Engineer: A loop tryptophan sits beside a patch of helical residues on the phosphohistidine phosphatase SixA, and that is the site for this nanobody.

The target sequence is: MDLILWRHADAVDSSPDHLRPLSAKGVDQATRVANWLKLSLPQQHYRLIVSPALRTQSTARALSEHFETNRLLAVGGSAEDIIKASQWPHSPLPVIIVGHQPTLGQVASLLIAGQKDSWSIKKGAIWWLTYRERRDSPQVVLRAVLNPDMV

The starting nanobody, our initial parent sequence, is: EVQLVESGGGLVEAGGSLRLSCVASGLTSDIFIMAWFRQVPGQEREFVSHIDTILGRKYYADSVKGRFTISRDNAKNAMYLQMNELKPDDTAVYYCAASKSLDRRLKKPSDYDFWGQGTQVTVSS

Structure prediction before any mutation:
């Protein structure tokens, strides 16, 4: 199974929080990462699950107009709820989660290290995790970390 | 609400074996770790072992490594503790516990949200 954690791109500092739009920088960040994802994934052969916040919705739209909105991914949600929503470690499709810090960093640390820590995921970045079984031994592989300024 | 019911305690001779069971019921989809603790009268509850519900990762206290094996049956919402090579020092009330958090460092009683009533294990010389 593949799980892609995608932090929303840079957003304007405005109110109310859930309606904060992407900045011009954020639009560029989301576009760059989305273009890389399109080259790395079969079109429409994944689940795209997105937080209700405008900045996460707008980030996801750089990749696809078709995605699921899930309130459990909202600001203040738990890393455990994101893991459940993704169907980790057994989903038939790759899953892309578009969400927020600190929760995405906590998901990464829980799945890789087994500890809930505040790992830093940059705005607009993706962390790509792969689950596999080798001789009935579960393994979590960090396949890629991609920051927007690298593409 | 989550309810936890332990069973399988009893009296056993040193060097013997017991298997403890814990069955979870209620809102079990919110449980990410299930654990065994034990308590001797006048002492705090001591961590024995836990298993996560996502990857089945298992962790043991040093005092039980190699002798105790934790396992889970997802179909039955059940957790087990196979206790081999039992020693008099293993005598305690054994508690099943569950947490809504998925962290391998959950080794304190305060880290757990739900508790069973306990089952007595007595190891005689």
């Amino acid at each position: 199974m593949d799980l892609i954690l995608w932090r929303h791109a840079d957003a304007v500092d405005s109110s109310p929080d859930h309606l904060r739009p992407l900045s011009a920088k954020g639009v560029d960040q989301a576009t760059r990462v989305a273009n890389w994802l399109k080259l790395s994934l079969p079109q429409q052969h994944y689940r795209l699950i997105v937080s209700p916040a405008l900045r996460t919705q707008s980030t996801a739209r750089a990749l696809s107009e078709h995605f699921e909105t899930n309130r459990l991914l909202a600001v203040g949600g738990s890393a455990e709820d994101i893991i459940k929503a993704s169907q980790w470690p057994h989903s038939p499709l790759p899953v892309i989660i578009v969400g927020h810090q600190p929760t995405l960093g906590q998901v990464a640390s829980l799945l890789i290290a087994g500890q809930k820590d505040s790992w830093s995921i940059k705005k607009g970045a993706i962390w790509w995790l792969t689950y596999r079984e080798r001789r009935d031994s579960p393994q979590v592989v960090l396949r890629a970390v991609l920051n927007p300024d690298m593409v | 609400e989550v309810q936890l019911v332990e069973s399988g305690g009893g009296l056993v001779e040193a060097g013997g074996s017991l298997r403890l069971s814990c069955v979870a019921s209620g809102l079990t989809s919110d449980i990410f770790i299930m654990a065994w603790f034990r308590q001797v009268p006048g002492q705090e509850r001591e961590f024995v072992s836990h298993i996560d519900t996502i990857l089945g990762r298992k962790y043991y206290a040093d005092s039980v490594k190699g002798r105790f094996t934790i396992s889970r049956d997802n179909a039955k919402n059940a957790m087990y503790l196979q206790m081999n090579e039992l020693k008099p020092d293993d005598t305690a009330v054994y508690y099943c516990a569950a947490s809504k958090s998925l962290d391998r460092r959950l080794k304190k009683p305060s880290d757990y949200d739900f508790w069973g009533q306990g089952t007595q294990v007595t190891v005689s010389s």

Analyst: That tryptophan is the target's Trp88, numbering sequentially along each chain, with no antibody scheme. All the structures are models, so every effect on binding is computed rather than measured.

Engineer: The first nanobody mutant changes phenylalanine 32 to isoleucine in CDR1 and aspartate 103 to glycine in CDR3. Phe32 rests against the target's Glu80, while Asp103 touches target Gln115 and hydrogen-bonds to the Lys116 backbone. Characterise the binding outcome.

Analyst: Severely impaired binding is predicted, so the parent sequence stays. The mutant cannot be placed reliably on the target, and neither change can be blamed alone.

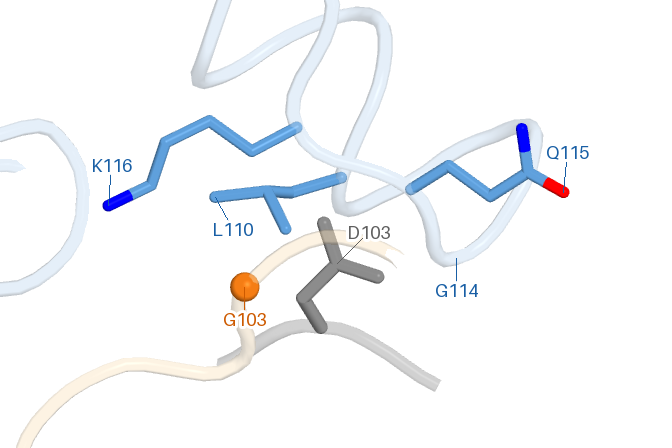
Aspartate 103 to glycine, overlaid on the parent pose, with the old side chain gray, the new residue orange and target Gln115 and Lys116 blue. Dashes in these pictures mark polar contacts in a single prediction; a bond that most other predictions lack is treated as absent in the text.

Engineer: In CDR1, Ser29 only grazes target Lys84. Does serine 29 to glutamate strengthen or weaken the complex?

Analyst: Neither, in the prediction, and it is not kept. Glu29 finds no lasting partner. Binder Asp30 meets target Lys84 but also nears the like-charged Asp81, and some CDR3 contacts lapse, so gains and losses may cancel.

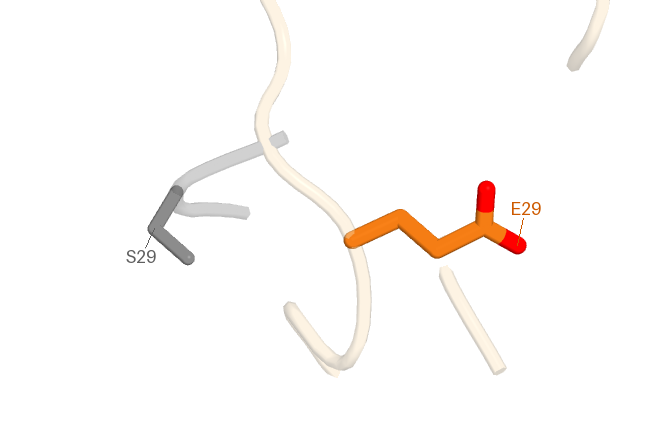
Serine 29 to glutamate, with the parent overlaid on the new pose and no target residue close enough to draw.

Engineer: Ile54 in CDR2 lies against target Trp88. Arg104 in CDR3 hydrogen-bonds to the target's Ala113 and Gly114 backbone and to Gln115. What are isoleucine 54 to valine and arginine 104 to lysine likely to do to binding?

Analyst: Likely enhance it, by prediction, and this becomes the parent sequence. Val54 sits against target Ile83, while Lys104 keeps the backbone bonds and touches Gln115 without bonding to it. The smaller residues may fit more easily, but their contributions cannot be separated.

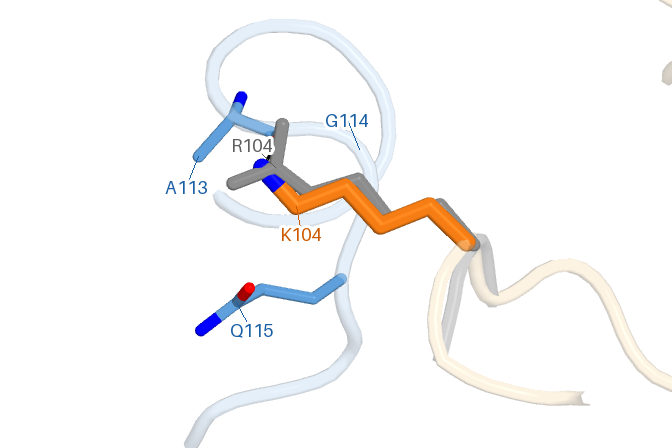
Arginine 104 to lysine beside target Ala113, Gly114 and Gln115.

Engineer: Characterise the binding outcome of phenylalanine 32 to glycine, which removes the ring resting on target Glu80.

Analyst: Improved binding is predicted, and the change is carried forward. Gly32 makes no steady contact. Binder Asp103 gains contact with target Lys116, while Val54 and Leu55 lose touch with target Ile83 and Val140 respectively. Perhaps a bulky, oily ring is a poor neighbour for charged Glu80.

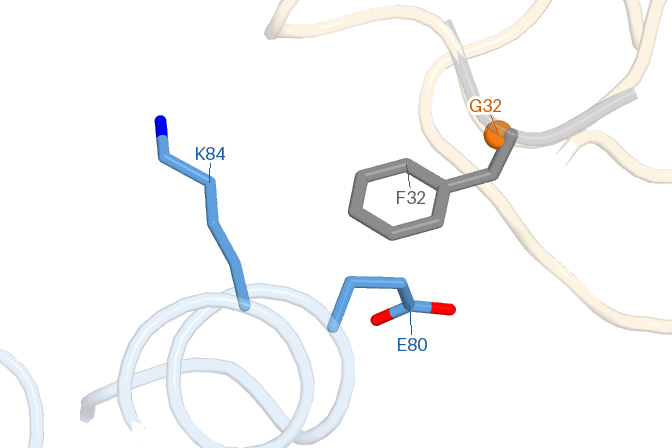
Phenylalanine 32 to glycine near target Glu80 and Lys84.

Engineer: Leu55 in CDR2 nestles against target Pro89 and Tyr131, and Ser101 in CDR3 now just brushes target Glu80. Do leucine 55 to glycine and serine 101 to tyrosine strengthen or weaken the complex?

Analyst: They weaken it greatly in the prediction and are dropped. No dependable arrangement emerges, so the contacts cannot say whether the missing leucine or the added ring matters more.

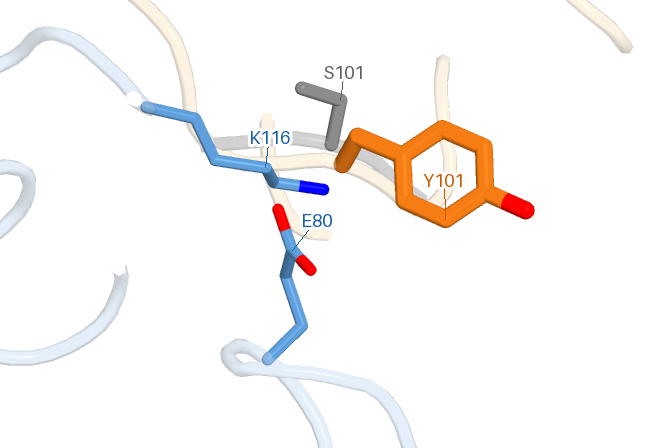
Serine 101 to tyrosine, overlaid on the parent pose, near target Glu80 and Lys116.

Engineer: Leu102 in CDR3 touches target Glu80, Ile83 and Leu110, and its backbone hydrogen-bonds to Glu80. Ser29 still grazes target Lys84. What are serine 29 to leucine and leucine 102 to isoleucine likely to do to binding?

Analyst: Likely diminish it, the models say, so neither stays. Leu29 has no stable contact, and Ile102 retains only Leu110, although binder Ile31 now reaches target Glu80 and Lys84. Branching close to the backbone may spoil the fit at 102, but that change is not isolated.

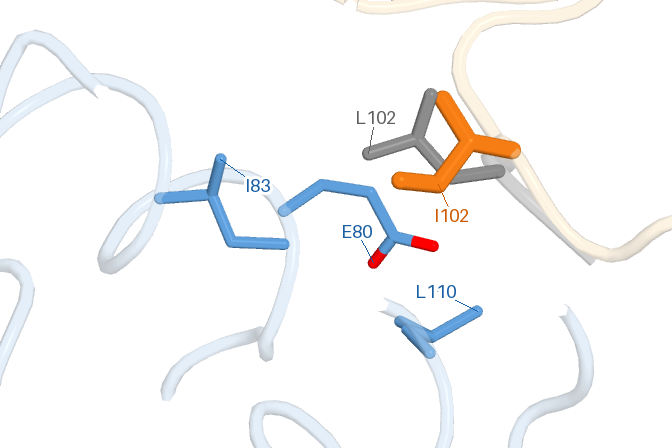
Leucine 102 to isoleucine among target Glu80, Ile83 and Leu110.

Engineer: Starting from those same leucine contacts, characterise the binding outcome of leucine 102 to tryptophan alone.

Analyst: Impaired binding is predicted, and leucine remains. Trp102 reaches target Ile83 and Leu111 but gives up Leu110 and the backbone bond to Glu80, which bonds to binder Ser101 instead. This hydrophobic patch seems to reward leucine's shape over sheer size.

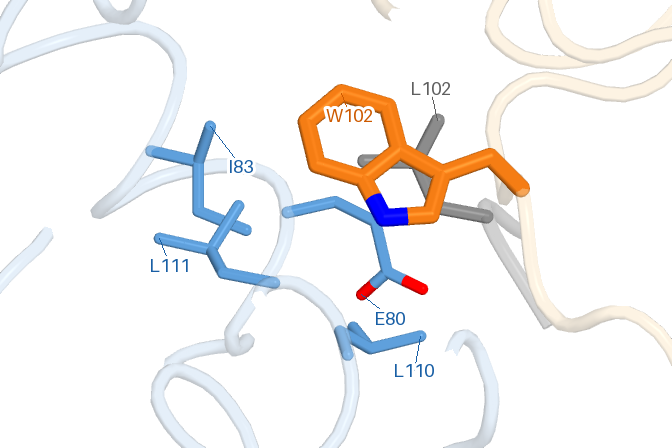
Leucine 102 to tryptophan among target Glu80, Ile83, Leu110 and Leu111.

Engineer: Arg57 in CDR2 hydrogen-bonds to the backbone of target Leu110 and Leu111. Asp103 lies along target Gln115 and Lys116, bonding to the latter's backbone. Do arginine 57 to glutamine and aspartate 103 to glutamate strengthen or weaken the complex?

Analyst: They are predicted to weaken it sharply, and the parent sequence stands. The mutant has no trustworthy placement. Both changes alter the reach of a hydrogen-bonding side chain, so either could be responsible.

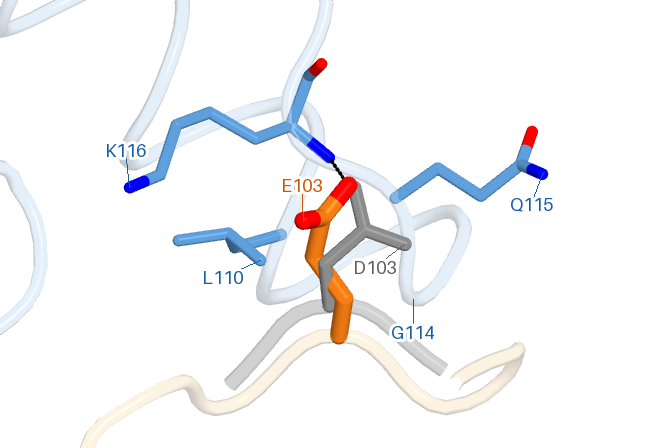
Aspartate 103 to glutamate near target Gly114, Gln115 and Lys116.

Engineer: What is serine 101 to tyrosine likely to do by itself, given the serine's faint contact with target Glu80?

Analyst: Likely diminish predicted binding, so it is set aside. Tyr101 leans on Glu80, but binder Asp103 loses its close fit against target Lys116. The setback is smaller than when leucine 55 to glycine accompanies it, suggesting that the glycine adds harm of its own.

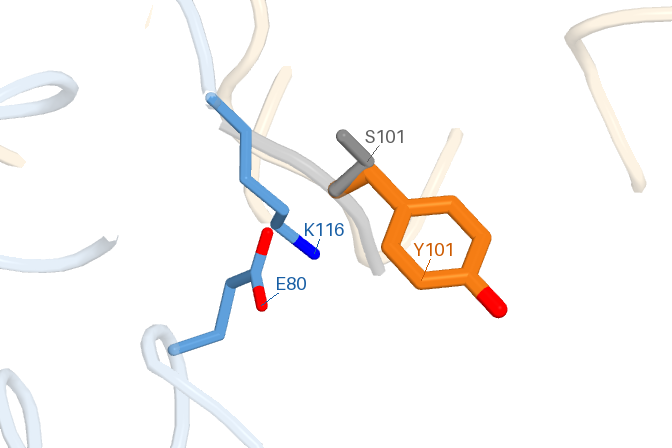
Serine 101 to tyrosine near target Glu80 and Lys116.

Engineer: At that same spot beside target Glu80, characterise the binding outcome of serine 101 to leucine.

Analyst: Impaired binding is expected, and serine stays. Leu101 only skims target Glu80 and Lys116, while binder Leu102 and Asp103 no longer sit snugly against target Leu110 and Lys116 respectively. Bulk here, aromatic or aliphatic, appears to disturb the neighbouring CDR3 residues.

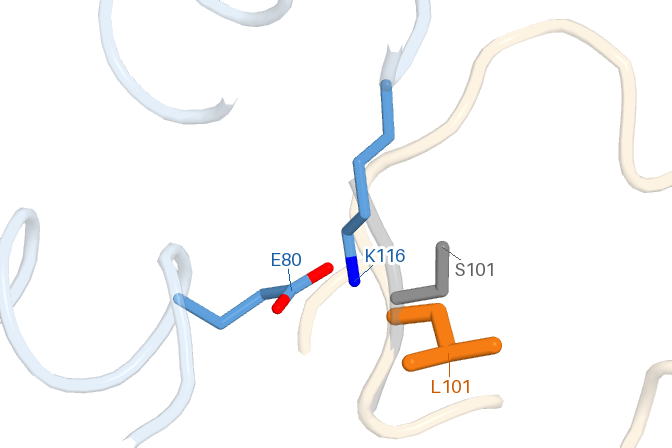
Serine 101 to leucine near target Glu80 and Lys116.

Engineer: Does serine 29 to glutamine, at the glancing contact with target Lys84, strengthen or weaken the complex?

Analyst: It does neither in the models and is not adopted. Gln29 hydrogen-bonds to Lys84 through its own backbone, but such a peripheral bond may be worth little more than one to water.

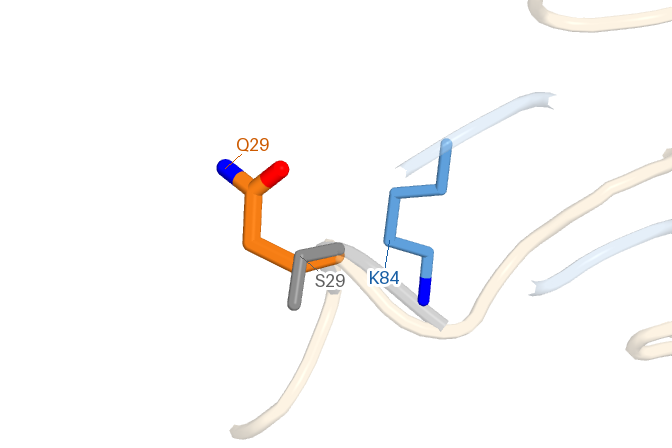
Serine 29 to glutamine beside target Lys84.

Engineer: Leu55 still lies against target Pro89 and Tyr131. What's leucine 55 to glutamine likely to do to binding?

Analyst: Likely enhance it, according to the prediction, and this is the new parent sequence. Gln55 hydrogen-bonds to target Trp88 and the Leu111 backbone, also resting against Leu111. Binder Val54 gains contact with Trp88 and Arg57 bonds to the target's Ile112 backbone, though Asp103 loosens against target Lys116. An amide can both donate and accept hydrogen bonds, which probably suits the polar groups within this oily patch.

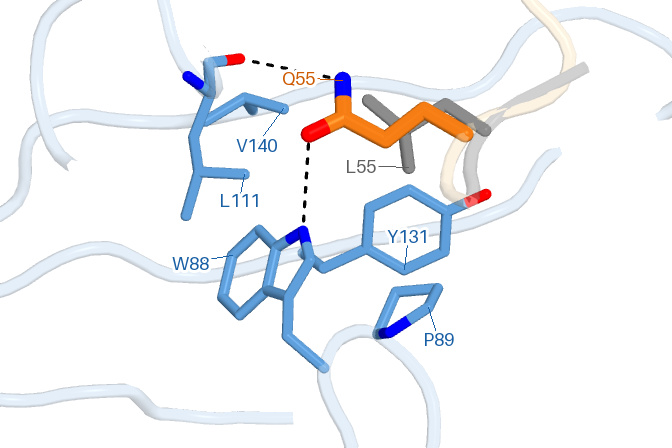
Leucine 55 to glutamine among target Trp88, Pro89, Leu111 and Tyr131.

Engineer: Arg105 in CDR3 touches target Gln115 and forms a salt bridge with target Asp117. Characterise the binding outcome of arginine 105 to glutamine.

Analyst: Impaired binding is predicted, so arginine is retained. Gln105 still touches Gln115, but a neutral amide cannot form the salt bridge, which plausibly explains the loss.

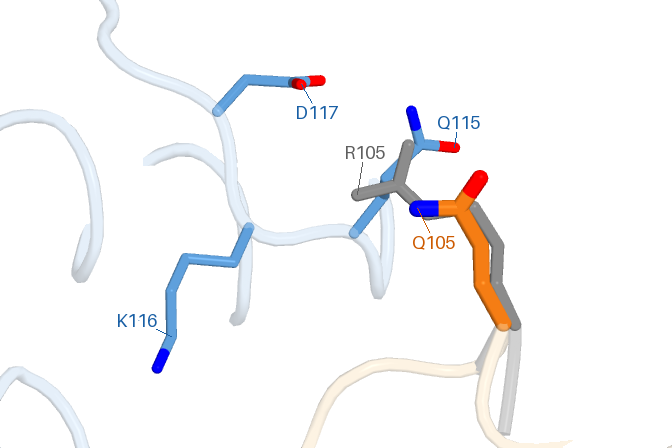
Arginine 105 to glutamine near target Gln115, Lys116 and Asp117.

Engineer: Val54 contacts target Ile83 and Trp88, and Asp103 holds target Gln115 and the Lys116 backbone. Do valine 54 to tyrosine and aspartate 103 to asparagine strengthen or weaken the complex?

Analyst: They weaken the modelled complex severely and are discarded. There is no credible binding geometry to inspect. Crowding at 54 and the lost charge at 103 are both possible causes.

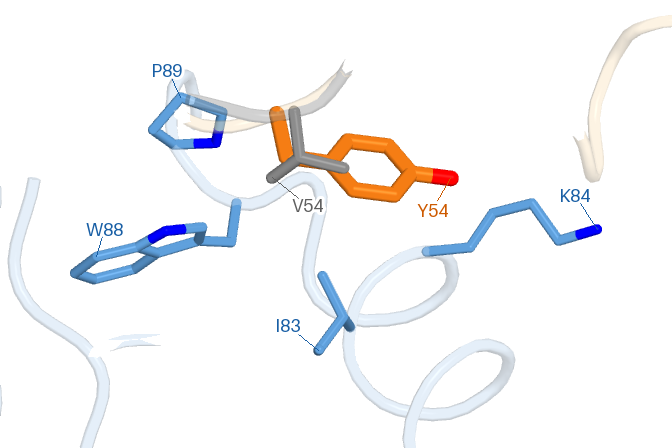
Valine 54 to tyrosine, overlaid on the parent pose, near target Ile83, Lys84, Trp88 and Pro89.

Engineer: Lys104 bonds to the target's Ala113 and Gly114 backbone and lies along Gly114 and Gln115. What's lysine 104 to asparagine likely to do to binding?

Analyst: Likely nothing, by prediction, and lysine stays. Asn104 keeps the backbone-to-backbone bond with Gly114 and bonds further to that residue, but leaves Ala113 and Gln115. Binder Leu102 also loses target Ile83. The backbone pairing may be why this position accepts different polar side chains.

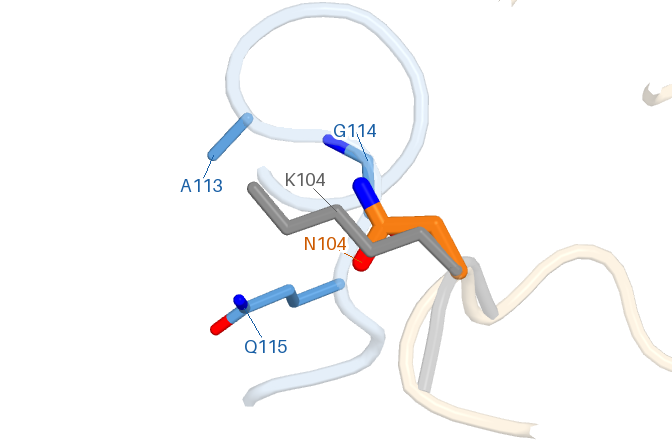
Lysine 104 to asparagine beside target Ala113, Gly114 and Gln115.

Engineer: With Ser29 brushing target Lys84 and Val54 against target Ile83 and Trp88, characterise the binding outcome of serine 29 to aspartate plus valine 54 to tyrosine.

Analyst: Impaired binding is computed, and neither is kept. Asp29 hardly reaches Lys84, and Tyr54 holds only Ile83. Binder Gln55 no longer rests against target Leu111, and Leu102 loses its backbone bond to target Glu80. The ring may displace its neighbours, though no mutant isolates it.

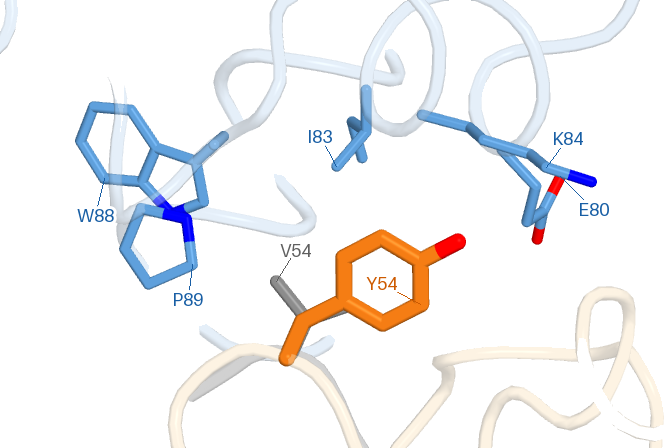
Valine 54 to tyrosine near target Glu80, Ile83 and Trp88.

Engineer: Arg57 now hydrogen-bonds to the backbone of target Leu110, Leu111 and Ile112. Does arginine 57 to threonine strengthen or weaken the complex?

Analyst: It weakens it greatly in the prediction, so arginine stays. Thr57 has no lasting contact, binder Gln55 loses its hold on target Leu111, and Lys104 loses its bond to target Ala113. Arginine's long, positive side chain probably caps the carbonyls exposed at the end of this helix, beyond threonine's reach.

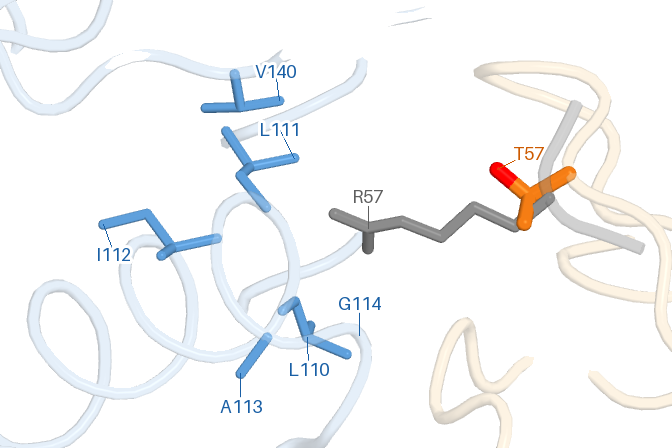
Arginine 57 to threonine near target Leu110, Leu111, Ile112 and Ala113.

Engineer: Which design comes out best overall?

Analyst: The one combining phenylalanine 32 to glycine, isoleucine 54 to valine, leucine 55 to glutamine and arginine 104 to lysine. Its predicted binding is far better than the starting nanobody's, with moderate confidence in the modelled interface.

Its sequence is: EVQLVESGGGLVEAGGSLRLSCVASGLTSDIGIMAWFRQVPGQEREFVSHIDTVQGRKYYADSVKGRFTISRDNAKNAMYLQMNELKPDDTAVYYCAASKSLDKRLKKPSDYDFWGQGTQVTVSS

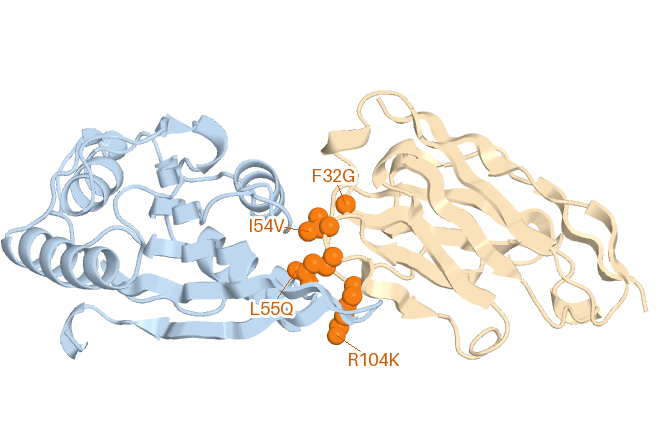
The whole final complex, with the target pale blue, the binder pale orange and side chains that differ from the start as orange spheres.

Engineer: So what does this target want from a binder?

Analyst: The predictions favor hydrogen bonds to the target's backbone from Leu110 to Lys116. CDR2 supplies them through a long, positive Arg57 and an amide at 55, which also engages target Trp88. In CDR3, they favor leucine at 102 against target Ile83 and Leu110, a polar residue at 104 pairing with target Gly114, and a positive charge at 105 facing target Asp117. Binder Asp103 looks worth keeping, although it is only ever changed alongside another residue.

They also favor small binder residues around these anchors: glycine at 32, serine at 101 and, less certainly, valine at 54. Position 29 offers little. The changes to avoid, on these predictions, are shortening Arg57, neutralising Arg105, reshaping Leu102 and adding bulk at 101.